Q: The target is a DUF3211 domain-containing protein from Sulfolobaceae.

Target sequence: MSQIPRVSYIIEKIEPMVINFRIEDENITVRIFLIPIAVYSQDINNITPIVRVVMAVDTDKPRLGELCNPAKMVSHRAFIPSINEVNEGGTVIKVNEKKFLLKLKITNINVYTDLRDELGNPCVNISWILLTTAE

Starting nanobody, numbered sequentially: QVQLVESGGGLVQAGGSLRLSCAASGFTNDNLWTHWYRQAPGKEREWVAAIDWLTGSTHYADSVKGRFTISRDNAKNTVYLQMNSLKPEDTAVYYCNVQERISPNAWAGYWGQGTQVTVSS

In silico complex, binder last:
């Protein structure tokens, strides 16, 4: 149990981050949703959100490949994409009368086009920083 | 929110042993893999070993097979790297990297700050 009390909150908006890029004639879209599951706060100006991330990776050229996992990522070629477009998105929550924006800053993307899920989407490894700001 | 704390680094003579620890907290699911990487001055970061938290499956780079053992203690949310028969070329900063499965084909990676291992000849 945290020393900081758990507080009630309202989810006002969930807008995914959308990242589009192209690798070897394949167009790939990554969508990232930030889903609050709890909020802790000691004062009205600062919150500590607990967030579950949901990520969808889509492609215009689905195909079979070796199944994705971190052990396979070590031995397969990683592509660092040139990002075409980013919609930053974000999740807005309200705690009492104050709104907060939750969003991601991406620090790295690796794409493994020889690794695929069962639907034929490429395997992706992403690093980020979660940012919380008052609106 | 996610926190990774490495420990156990230090100075040791060739042929000696060290055990590194990576304590993890703040994850919202337990479908995790832990990797160890190392980086010597002026060199690229090198993968060393990995363990799957769910199955206990382990994997090693050829350069450390038979000398290093990765293991886990689920009760402490901690992964260990036991390093035996250390050589001067094992000198590096060792980094814990945790991969959290977000979806079947998407993983989020998190890095610790690293712990120094120095092996003297």
């Amino acid at each position: 149990m945290s020393q900081i009390p758990r507080v009630s909150y309202i989810i006002e908006k969930i807008e995914p981050m959308v990242i589009n890029f192209r690798i070897e004639d394949e167009n790939i879209t990554v969508r990232i949703f930030l889903i609050p599951i709890a909020v802790y706060s000691q004062d009205i100006n600062n919150i500590t959100p607990i967030v579950r991330v949901v990520m969808a990776v889509d492609t215009d050229k689905p195909r079979l490949g070796e199944l994705c996992n971190p052990a396979k990522m070590v031995s397969h070629r990683a592509f660092i994409p040139s990002i075409n477009e980013v919609n930053e998105g974000g999740t807005v929550i309200k705690v009492n009368e104050k709104k907060f924006l939750l969003k991601l800053k991406i620090t790295n993307i690796n794409v493994y086009t020889d690794l695929r899920d069962e639907l034929g989407n490429p395997c992706v490894n992403i690093s980020w920083i979660l940012l919380t700001t008052a609106e | 929110q996610v926190q990774l704390v490495e420990s156990g680094g230090g100075l040791v003579q060739a042929g000696g042993s060290l055990r590194l620890s990576c304590a993890a907290s703040g994850f919202t699911n337990d479908n995790l893999w832990t990797h160890w990487y190392r980086q010597a001055p002026g060199k690229e970061r090198e993968w060393v070993a990995a363990i799957d938290w769910l199955t206990g499956s382990t994997h090693y780079a050829d350069s450390v097979k038979g000398r290093f053992t990765i293991s886990r203690d689920n009760a402490k949310n901690t992964v260990y790297l036991q390093m035996n028969s250390l050589k001067p070329e094992d000198t590096a900063v060792y980094y814990c990297n945790v991969q959290e499965r977000i979806s079947p084909n998407a993983w989020a990676g998190y890095w610790g700050q690293g712990t120094q291992v120095t092996v003297s000849s």

A: All structures and outcomes here are computed predictions of the interface, not measurements.

Q: Is binding predicted to be impaired by S103M+W107V?

A: Yes, severely. In the binder's CDR3, Ser103 hydrogen-bonds to the backbone of target Met55, while Trp107 rests against target Asn69, Pro70 and Met73. Methionine cannot replace that hydroxyl, and valine is much smaller than tryptophan. No reliable complex emerges, and either substitution could be responsible.

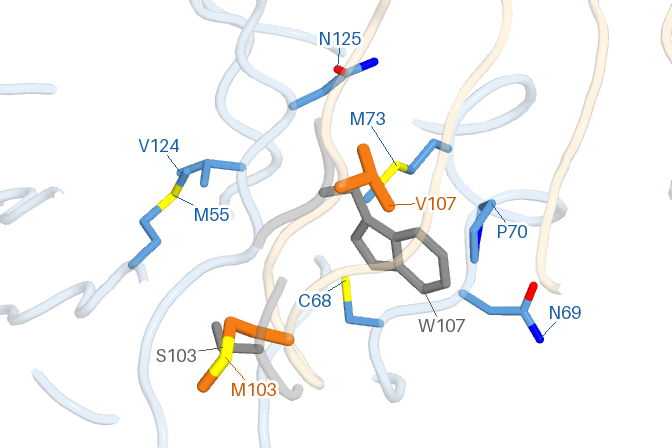
S103M+W107V near target Met55, Pro70 and Met73, with old side chains gray, new ones orange and target residues blue. Throughout, dashed lines are the polar contacts of just the one model drawn; the description keeps to bonds found in a majority of the models.

Q: Does W33E+H35M strengthen predicted binding?

A: No, it stays about the same. Both CDR1 positions still touch target Pro70, although binder residues 33 and 59 lose contact with target Ala71. This edge of the helix seems to tolerate some change. The starting design remains the current lead.

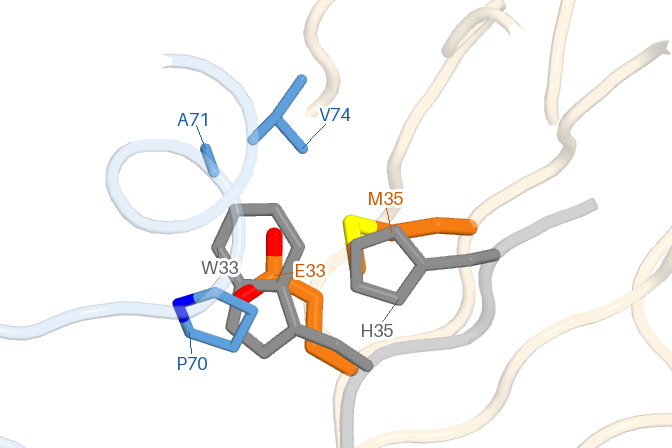
W33E+H35M beside target Pro70, Ala71 and Val74.

Q: Assume W107F were introduced. Is binding predicted to drop?

A: No, it's predicted to rise, and this variant becomes the current lead. Binder Phe107 keeps the contacts with target Pro70 and Met73 and the backbone hydrogen bonds to Val124 and Ile126. It trades target Asn69 for Cys68, Cys123 and Asn125, suggesting that the smaller ring settles better between helix and strand.

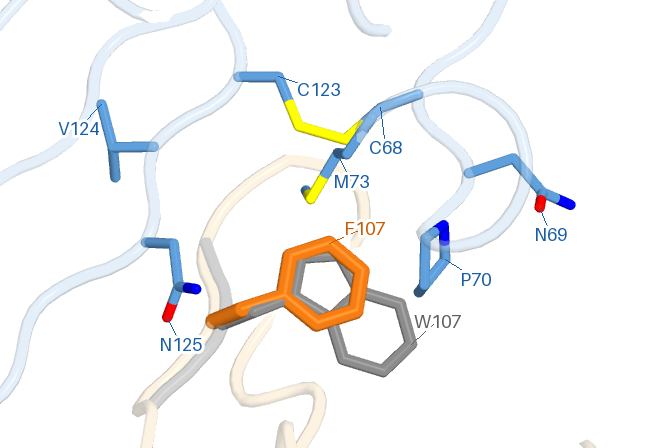
W107F among target Cys68, Pro70, Met73, Cys123 and Asn125.

Q: Is the interaction likely to be reinforced by I102W+F107V?

A: No, it's likely badly undermined, with no dependable pose. Binder Ile102, which lies against target Val54 and Met55, becomes much bulkier, while position 107 loses its ring. Both variants with Val107 fare this way, hinting that the ring matters, though each carries another substitution.

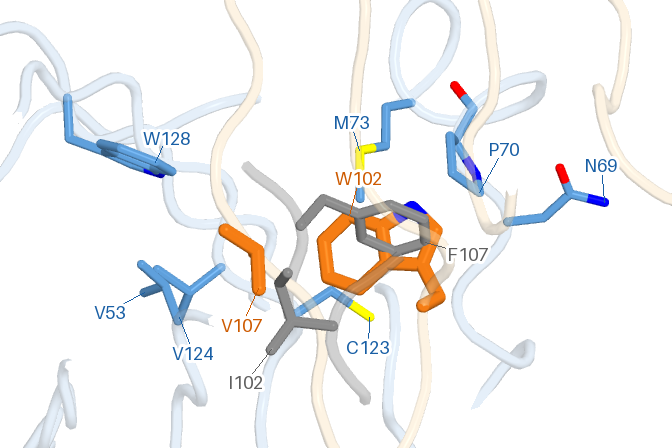
I102W+F107V near target Val53, Pro70, Met73 and Trp128.

Q: What's your verdict on H59Y: a help, a hindrance, or neither?

A: Neither, in the prediction. At this CDR2 position, tyrosine leans on target Ala71 just as histidine does. Either ring can presumably cover a small methyl group, and the current lead keeps His59.

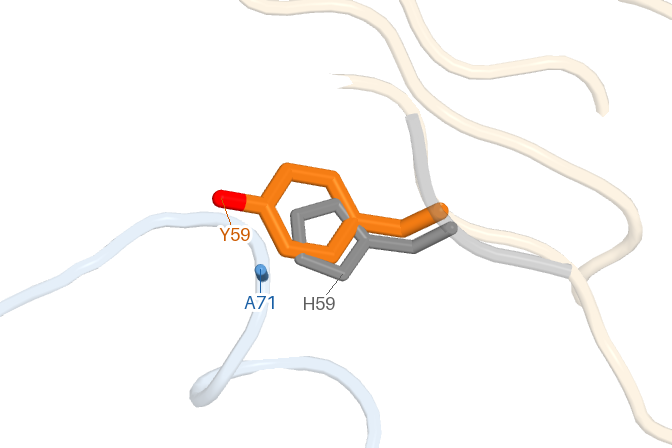
H59Y beside target Ala71.

Q: Gain, loss or no change from A108G?

A: A predicted loss. Binder Ala108 sits against target Trp128, which glycine only grazes. Binder Tyr110 picks up contact with that tryptophan, apparently without compensating. Removing the methyl may also loosen CDR3 where it pairs with the target's strand.

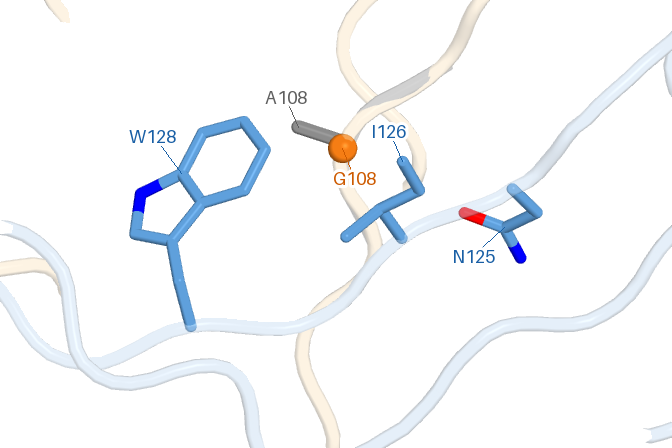
A108G near target Asn125, Ile126 and Trp128.

Q: Does modelled binding suffer with I102Y+A108S?

A: Yes, it's impaired. Binder Tyr102 keeps contact with target Met55 and hydrogen-bonds to Trp128, while binder Ser108 bonds to target Trp128 and the Ile126 backbone. Polar groups must shed water to make such bonds, so this greasy patch may prefer the nonpolar originals. The two effects can't be separated, and neither substitution is kept.

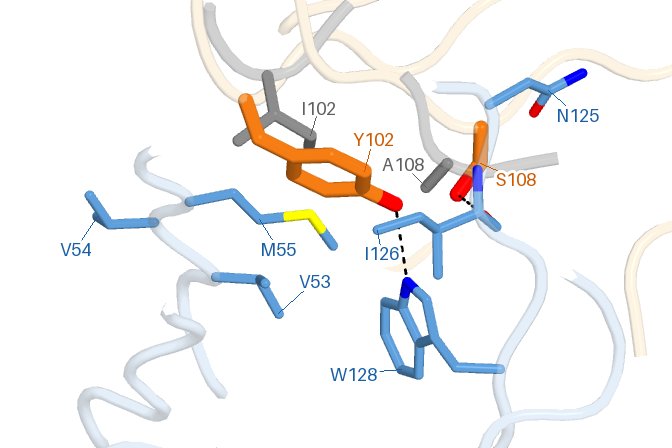
I102Y+A108S near target Val53, Met55, Ile126 and Trp128.

Q: Does R101K+F107Y strengthen binding in the model?

A: No, it's about the same, so the current lead stands. Binder Arg101 only brushes the target, and lysine makes no lasting contact. Binder Tyr107 keeps target Cys68, Pro70, Met73 and the backbone bonds, exchanging Cys123 and Asn125 for Asn69. The site seems able to accommodate the hydroxyl.

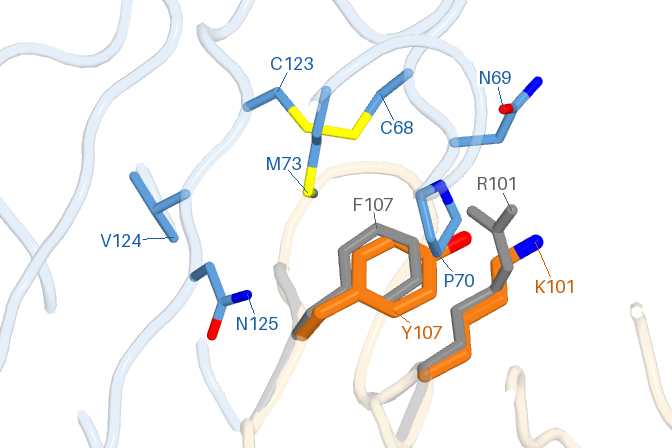
R101K+F107Y near target Cys68, Asn69, Pro70 and Met73.

Q: Suppose H59Y+G109E were introduced. Is binding expected to fall?

A: No, it's expected to rise, and both enter the current lead. Binder Gly109 can offer only backbone bonds. Glutamate keeps those to target Ile126 and Ser127, and adds a side chain that lies against Asn125 and hydrogen-bonds to it. Binder Tyr59 still touches target Ala71 and makes little difference alone, so Glu109 is the likelier source of the gain.

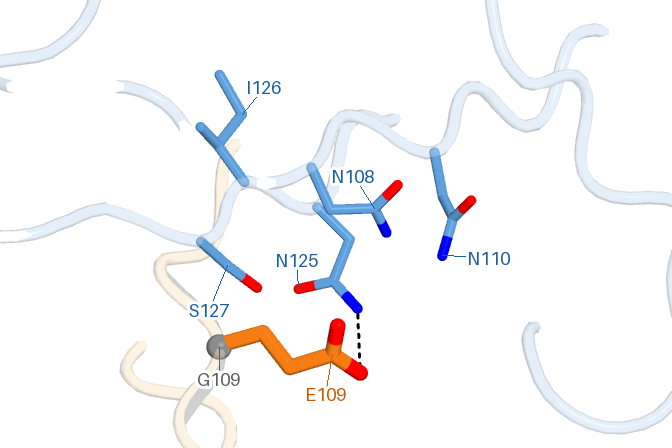
G109E near target Asn125, Ile126 and Ser127.

Q: Is the interaction likely to be reinforced by Q99N+A106V?

A: Yes, likely reinforced, making this the current lead. In CDR3, the shorter Asn99 still touches target Pro70 and hydrogen-bonds to Asn125. Binder Val106 extends alanine's contact with target Met55 to Val57, plausibly filling more of a hydrophobic patch. Binder Trp33 also gains a hydrogen bond to target Asn69. This variant alone can't divide the credit.

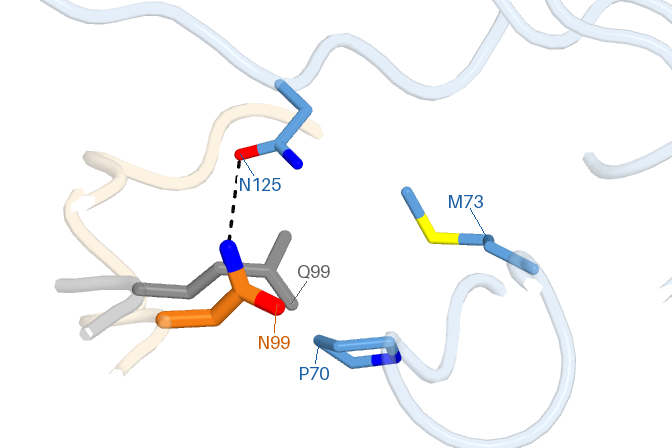
Q99N near target Pro70, Met73 and Asn125.

Q: Would you call Y59H+V106A a help, a hindrance, or neither?

A: A hindrance to predicted binding, so both reversions are dropped. Binder His59 still meets target Ala71, but Ala106 no longer reaches target Val57, and binder Trp33 loses its bond to target Asn69. Since histidine and tyrosine at 59 perform alike in the earlier comparison, the loss probably comes from removing the valine.

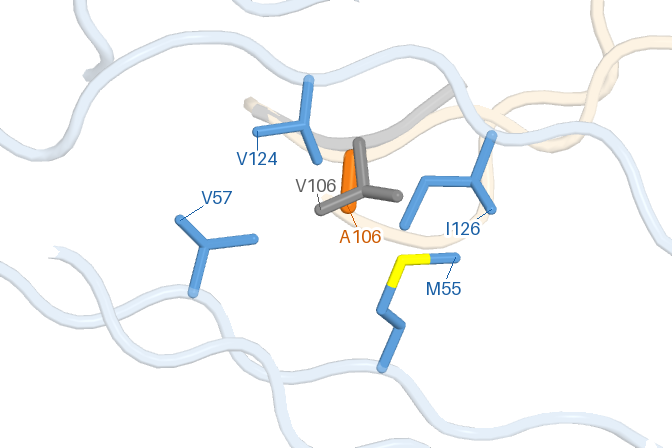
V106A near target Met55 and Val57.

Q: Gain, loss or no change from P104M?

A: A loss, as modelled. Binder Pro104 scarcely meets target Cys68 and Asp117, whereas methionine lies against Asp117. The contacts don't readily explain the drop. Proline may help hold the CDR3 turn in shape, and a carboxylate is a poor partner for a greasy side chain.

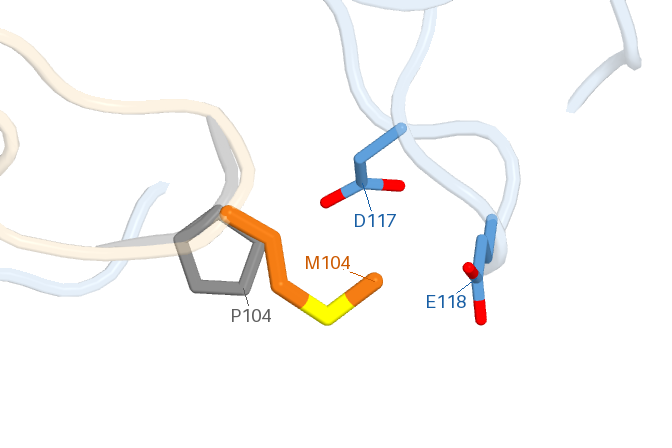
P104M beside target Asp117 and Glu118.

Q: Is predicted binding impaired by N99I+V106Y?

A: Yes, drastically, and no convincing complex forms. Isoleucine cannot make binder Asn99's hydrogen bond to target Asn125, and tyrosine may be too large for the space valine fills by target Met55 and Val57. Either or both could account for it.

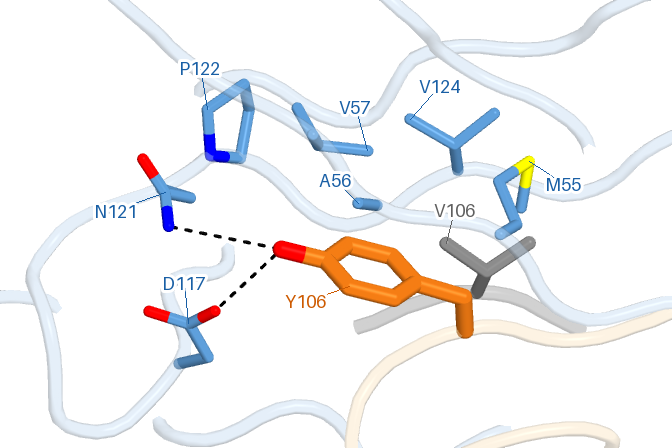
V106Y near target Met55, Val57 and Val124.

Q: Does H35T strengthen the binder's predicted hold?

A: No, it gets far weaker. Binder His35 sits against target Pro70, while threonine loses that contact and merely skims Val74. Binder Trp33's bond to target Asn69 also disappears. Methionine keeps the Pro70 contact and is tolerated in the earlier pair, so threonine is probably too short.

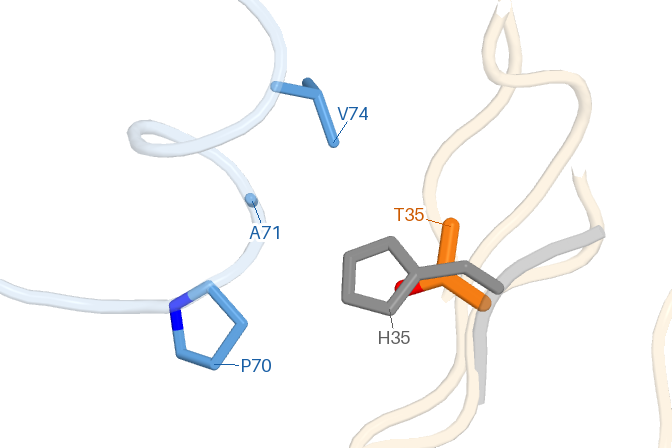
H35T near target Pro70, Ala71 and Val74.

Q: Assume H35R+Y59R were introduced. Is binding predicted to drop?

A: Yes, sharply. Binder Arg35 replaces snug contact with target Pro70 by a hydrogen bond to its backbone, and binder Arg59 hardly reaches target Ala71. The bond from binder Trp33 to target Asn69 is lost again. Long, charged side chains seem ill suited to this nonpolar stretch of helix, though neither substitution is isolated.

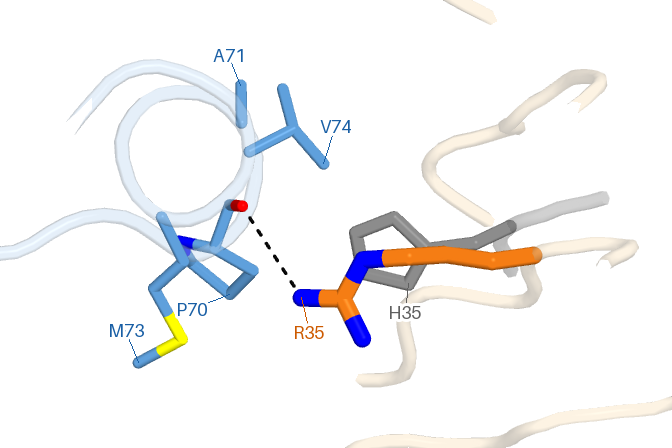
H35R near target Pro70, Ala71, Met73 and Val74.

Q: Which design comes out best overall?

A: The one carrying H59Y+Q99N+A106V+W107F+G109E. It is predicted to bind far better than the starting design, with a confidently modelled interface.

Final sequence: QVQLVESGGGLVQAGGSLRLSCAASGFTNDNLWTHWYRQAPGKEREWVAAIDWLTGSTYYADSVKGRFTISRDNAKNTVYLQMNSLKPEDTAVYYCNVNERISPNVFAEYWGQGTQVTVSS

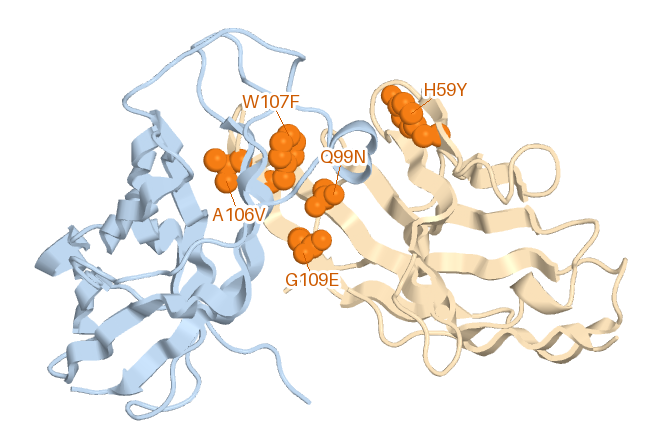
The final complex, with the target pale blue, the binder pale orange and side chains that differ from the start as orange spheres.

Q: What does this target want from a binder?

A: The predictions favor a CDR3 that pairs with the target's strand, with binder Asn105, Phe107 and Glu109 making backbone bonds to target Val124 and Ile126. Position 107 does best with phenylalanine, or apparently tyrosine, against target Cys68, Pro70 and Met73. Modest nonpolar side chains suit binder positions 102, 106 and 108: isoleucine, valine and alanine together cover target Met55, Val57 and Trp128. Binder Asn99 and Glu109 supply polar partners for target Asn125, and proline is preferred to methionine at 104.

On the target's helix, the predictions favor a binder residue at 35 that packs against Pro70, such as histidine, and either histidine or tyrosine at 59 over Ala71. They argue against threonine at binder position 35 and glycine at 108. Less certainly, because these come in pairs, they disfavor valine at 107, large aromatics at 102 or 106, serine at 108, isoleucine at 99, methionine at 103 and arginines facing the helix.